Interviewer: The target's only tryptophan sits in a loop beside a helical surface, and together they form our site on Mu-like prophage FluMu protein gp41, from Bacillota.

The target sequence is: MKLNKPITKNGVEIAELNFDFNKITGNQIIAAEKEARLLGDTTPDSCYSKTFQAIIAARAANESVIVDDILNLSGADFIQATTVAANFLFGWALPGAHQENS

The starting nanobody is: ELQLVESGGGLVQAGGSLTVSCAASGFTSSWLNFGWSRQAPGKERELVAMIRGDHVKKYADTVEGRFTISRDNAKNTLYLQMNSLKPEDTAMYYCVAVVFDFEGGTYKKYEYWGQGTQVTVSG

How do they meet?

Designer: Every structure and binding effect here is a computed judgment from a model of the interface, not a measurement. Numbered sequentially along each chain, the binder's CDR2 lies against target Trp92, while CDR3 spans both helices and loop.

Interviewer: What does p.Tyr107Phe do in CDR3?

Designer: Predicted binding is far weaker, so the start remains the running best. Tyr107 hydrogen-bonds to target Lys50 and Gln53 and rests against Thr83, Ala86 and Phe90. Phenylalanine lacks only the hydroxyl yet yields no reliable pose, suggesting those bonds matter.

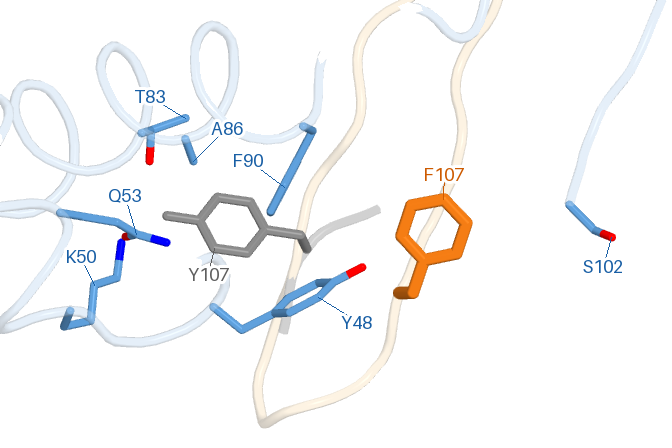
Replacement p.Tyr107Phe on the earlier pose, with the old side chain gray, the new orange, and target residues including Lys50 and Gln53 blue. These views use one predicted model apiece and draw its polar contacts as dashes; the text follows the consensus of the predictions, so the two can differ.

Interviewer: And p.Gly53Leu, in CDR2?

Designer: It is predicted to bind better and becomes the running best. Glycine makes no lasting contact, whereas leucine reaches target Phe21, Asn87 and Phe88, probably covering a largely hydrophobic patch. Binder Asp54 also meets both rings, although His55 loses its hydrogen bond to target Asn22.

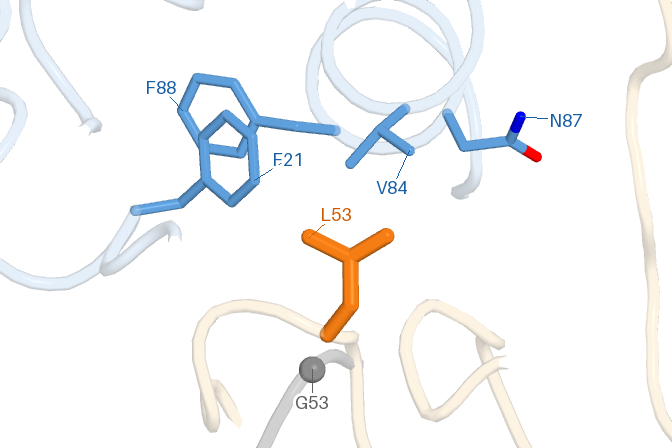
Replacement p.Gly53Leu beside target Phe21, Asn87 and Phe88.

Interviewer: How about p.Gly35Asp with p.Tyr107Arg?

Designer: The pair scores far below the running best and cannot be placed confidently. Gly35 in CDR1 has no steady target contact. Arginine may be repelled by target Lys50, but either replacement could be responsible.

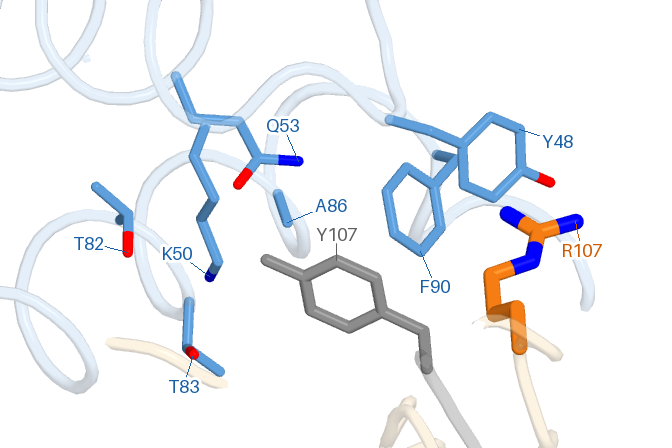
Replacement p.Tyr107Arg on the earlier pose, near target Lys50 and Gln53.

Interviewer: What comes of p.Trp31Val with p.Tyr112Asn?

Designer: This step is expected to reduce affinity greatly, and its pose is uncertain. Trp31 in CDR1 leans on target Val84, which a small valine may not reach. Tyr112 in CDR3 has no regular target partner but might support the nanobody itself.

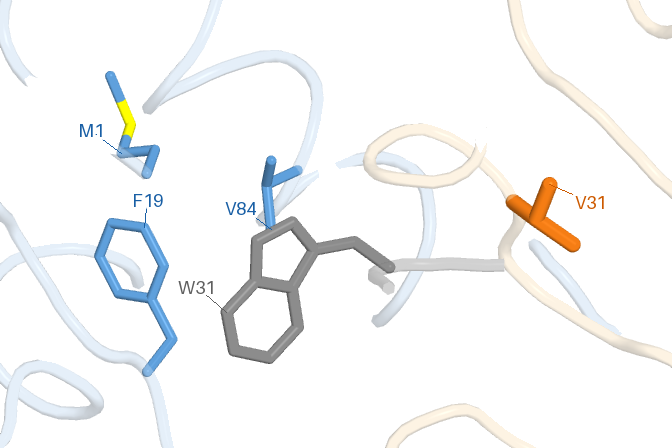
Replacement p.Trp31Val on the earlier pose, near target Met1, Phe19 and Val84.

Interviewer: And p.Leu53Trp?

Designer: It is predicted to bind much worse, with no dependable pose. Leucine fits against target Phe21, Asn87 and Phe88, where tryptophan's double ring is probably too bulky.

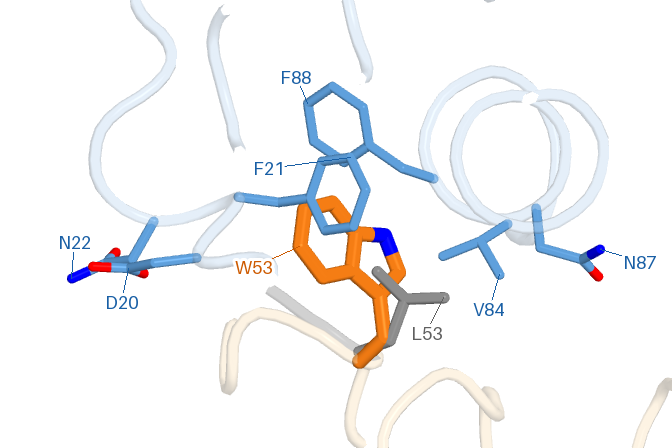
Replacement p.Leu53Trp on the earlier pose, near target Phe21 and Phe88.

Interviewer: What about p.Val98Trp in CDR3?

Designer: Predicted binding is weaker. Valine touches target Pro95, and tryptophan adds Leu94, but binder Met50 loses contact with target Trp92. The extra bulk may disturb how the target loop settles.

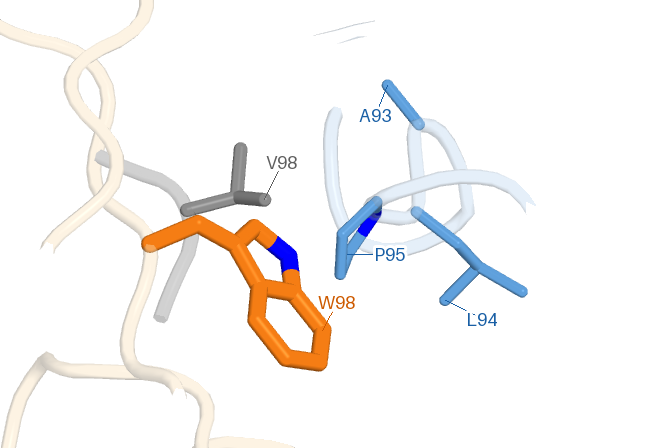
Replacement p.Val98Trp beside target Leu94 and Pro95.

Interviewer: How do p.Arg52Asn and p.Leu53Val fare in CDR2?

Designer: They score below the running best, without a trustworthy pose. Arg52 hydrogen-bonds to the backbone of target Phe88, a residue Leu53 also touches. Both replacements shorten the side chain, so either may fall out of reach.

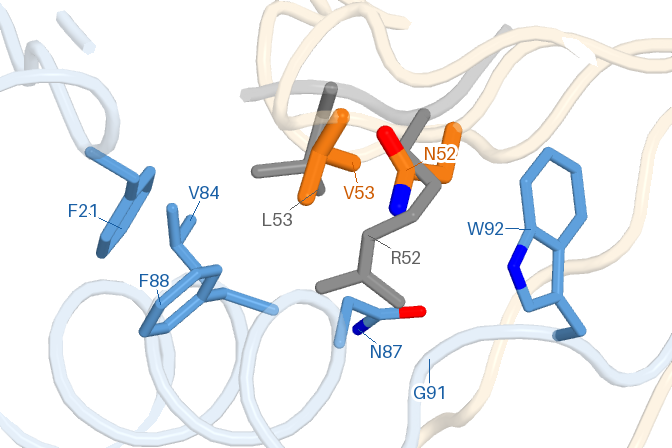
Replacements p.Arg52Asn and p.Leu53Val near target Phe21 and Phe88.

Interviewer: And p.Gly35Met with p.Tyr107Val?

Designer: Predicted binding is much weaker, and the binder's placement is unclear. Valine cannot reproduce tyrosine's hydrogen bonds to target Lys50 and Gln53, while methionine might crowd the space around binder position 35.

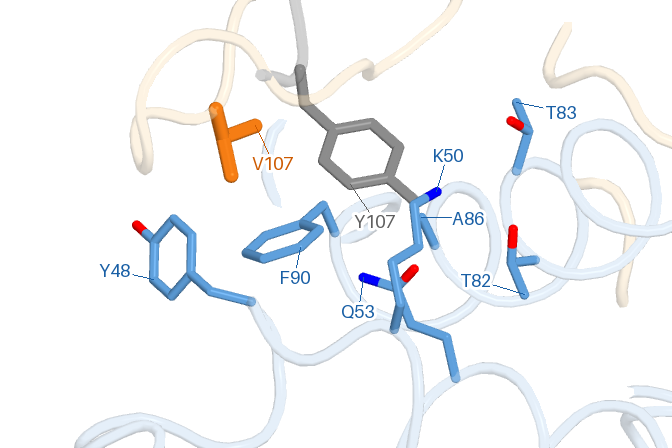
Replacement p.Tyr107Val near target Lys50, Gln53 and Phe90.

Interviewer: What happens with p.Met50Arg and p.Val96Leu?

Designer: Together they are expected to enhance affinity, and both carry forward. In CDR2, position 50 keeps target Trp92 and releases Leu94; in CDR3, position 96 switches from target Pro95 to Trp92. Arginine's flat, charged end and leucine's hydrocarbon both suit an aromatic ring, though their contributions cannot be separated.

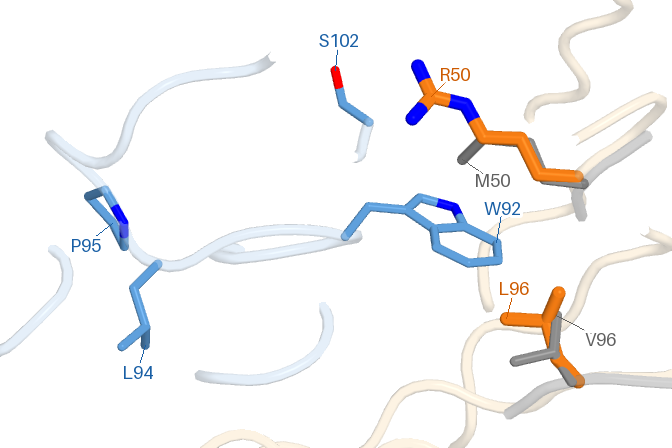
Replacements p.Met50Arg and p.Val96Leu beside target Trp92, Leu94 and Pro95.

Interviewer: And p.Arg50Met with p.Asp54Glu?

Designer: That variant is predicted to bind worse. Methionine touches target Leu94 and Ala97 as well as Trp92, but Glu54 only grazes target Asn22, abandoning aspartate's contacts with Phe21 and Phe88. The pose shifts and binder Asn33 loses a hydrogen bond to target Asn87, so the cost may be spread around.

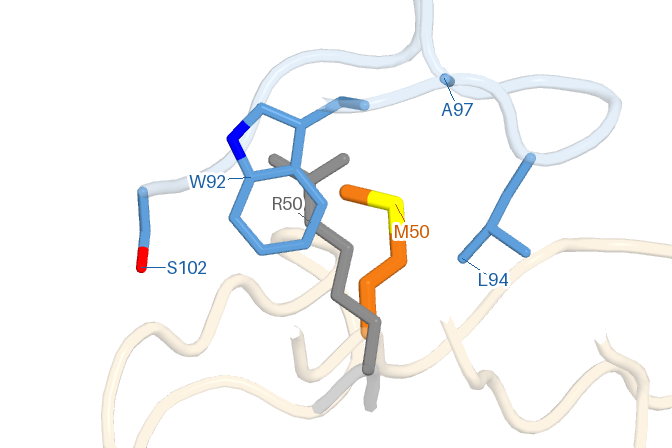
Replacement p.Arg50Met beside target Trp92, Leu94 and Ala97.

Interviewer: What about p.Phe100Leu with p.Tyr107Leu?

Designer: They score far below the running best, leaving the pose unresolved. Phe100 in CDR3 nestles among target Asn87, Phe90, Trp92, Ala93 and Leu94. Leucines probably cannot match the two broad rings, and Tyr107's hydroxyl goes too.

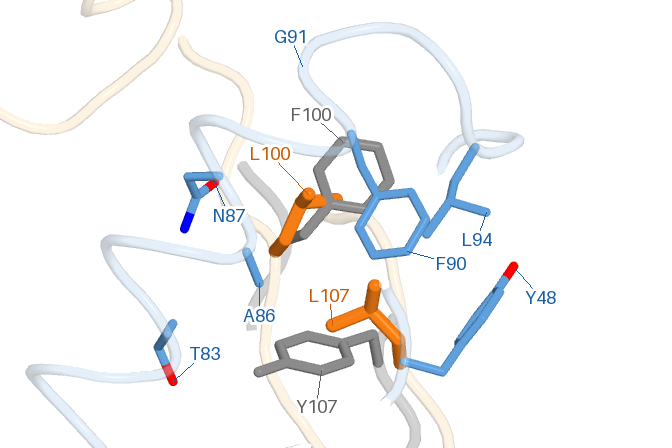
Replacements p.Phe100Leu and p.Tyr107Leu near target Asn87 and Phe90.

Interviewer: And p.Asn33Phe with p.Leu96Tyr?

Designer: Expect sharply reduced affinity, with no convincing pose. Asn33 in CDR1 hydrogen-bonds to the target backbone at Asn87 and Gly91, which phenylalanine's side chain cannot do. Tyrosine may also be too large where Leu96 meets target Trp92.

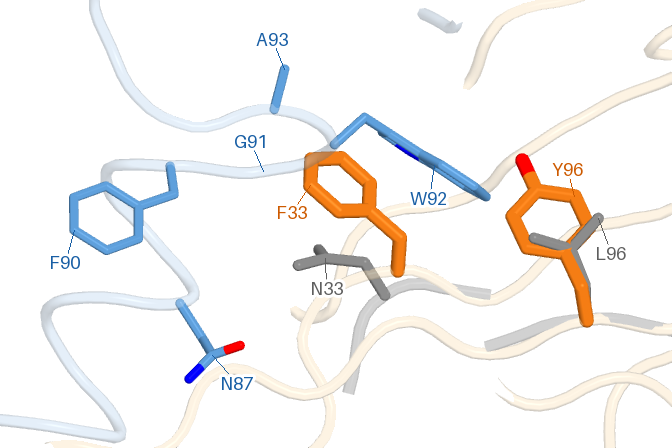
Replacements p.Asn33Phe and p.Leu96Tyr on the earlier pose, near target Gly91 and Trp92.

Interviewer: How do p.Val98Arg and p.Phe102Tyr fare in CDR3?

Designer: Predicted binding is stronger, giving a new running best. Arg98 keeps valine's current contact with target Trp92 and adds a hydrogen bond to its backbone. Tyr102 lies against target Lys50 and Ile79, as phenylalanine does. The new bond plausibly helps, though binder Asn33 and Lys109 each lose one, and neither replacement appears alone.

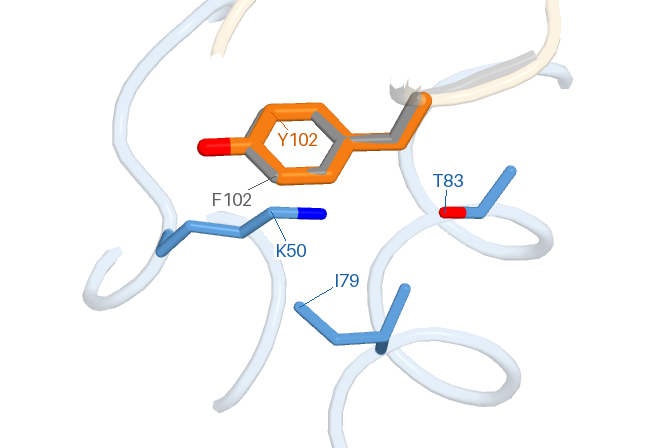
Replacement p.Phe102Tyr beside target Lys50 and Ile79.

Interviewer: What of p.Asn33Gly with p.Phe100Pro?

Designer: The pair is predicted to bind far worse and has no reliable placement. Glycine removes the side chain that bonds to target Gly91. Proline removes the aromatic ring and may disrupt Phe100's backbone hydrogen bond to target Asn87.

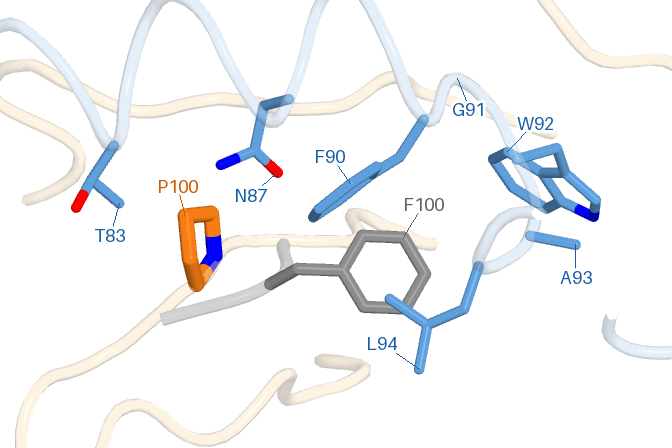
Replacement p.Phe100Pro on the earlier pose, near target Asn87, Phe90 and Trp92.

Interviewer: And p.Ser29Phe with p.Val99Arg?

Designer: This step scores above the running best, and both replacements stay. Position 29 in CDR1 has no steady target contact either way, and position 99 in CDR3 still just brushes target Asn87. Binder Arg52 gains target Gly91 while Asp54 loses target Phe21, but the contacts don't explain the improvement.

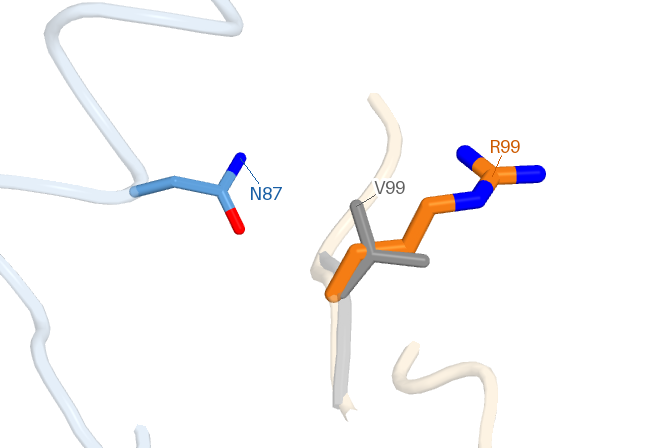
Replacement p.Val99Arg beside target Asn87.

Interviewer: What do p.Arg98His and p.Tyr102Phe do?

Designer: They are expected to reduce affinity substantially. Histidine still touches target Trp92 but lacks arginine's hydrogen bond there and the salt bridge Arg98 now makes with target Glu100. Binder Lys109 loses its bridge to Glu100 too. Position 102 keeps its contacts, so histidine seems the likelier cause.

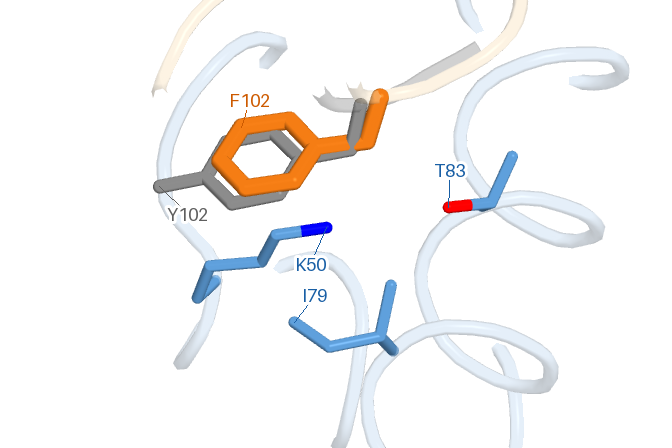
Replacement p.Tyr102Phe beside target Lys50 and Ile79.

Interviewer: And p.Trp31Asn with p.Glu111Thr?

Designer: Predicted binding is far weaker. Trp31 now spans target Met1, Gln80 and Val84, while asparagine retains only Val84. That lost coverage may be the cause, although position 111 in CDR3, with no steady target contact in either form, could act indirectly.

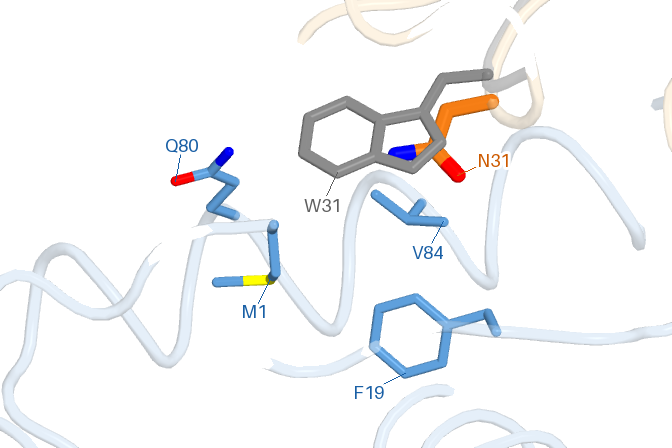
Replacement p.Trp31Asn beside target Met1, Gln80 and Val84.

Interviewer: Which design is best overall?

Designer: The one carrying p.Ser29Phe, p.Met50Arg, p.Gly53Leu, p.Val96Leu, p.Val98Arg, p.Val99Arg and p.Phe102Tyr. It is predicted to bind far better than the start, with a confidently modelled interface.

Its sequence is: ELQLVESGGGLVQAGGSLTVSCAASGFTFSWLNFGWSRQAPGKERELVARIRLDHVKKYADTVEGRFTISRDNAKNTLYLQMNSLKPEDTAMYYCLARRFDYEGGTYKKYEYWGQGTQVTVSG

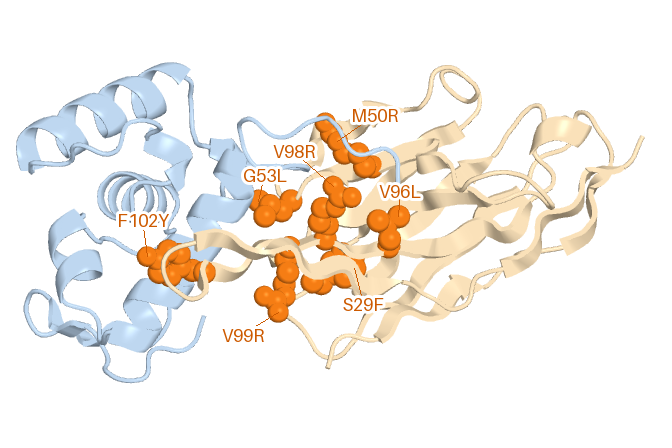
The whole complex, target pale blue and binder pale orange, with side chains that differ from the start as orange spheres.

Interviewer: What does this target want from a binder?

Designer: The predictions favor surrounding target Trp92 with binder Arg50, Leu96, Arg98 and Phe100, while the positive charges of Arg98 and Lys109 pair with target Glu100. On the helices, they favor tyrosine at binder position 107, bonding to target Lys50 and Gln53, and a medium-sized hydrophobic leucine at binder position 53, against target Phe21 and Phe88. Single replacements support those two choices.

Paired replacements suggest, less firmly, keeping the binder's broad rings at Trp31 and Phe100, and its hydrogen-bond donors Asn33 and Arg52 facing the target backbone. The predictions argue against shrinking those side chains, removing Tyr107's hydroxyl, or putting tryptophan at binder position 53 or 98.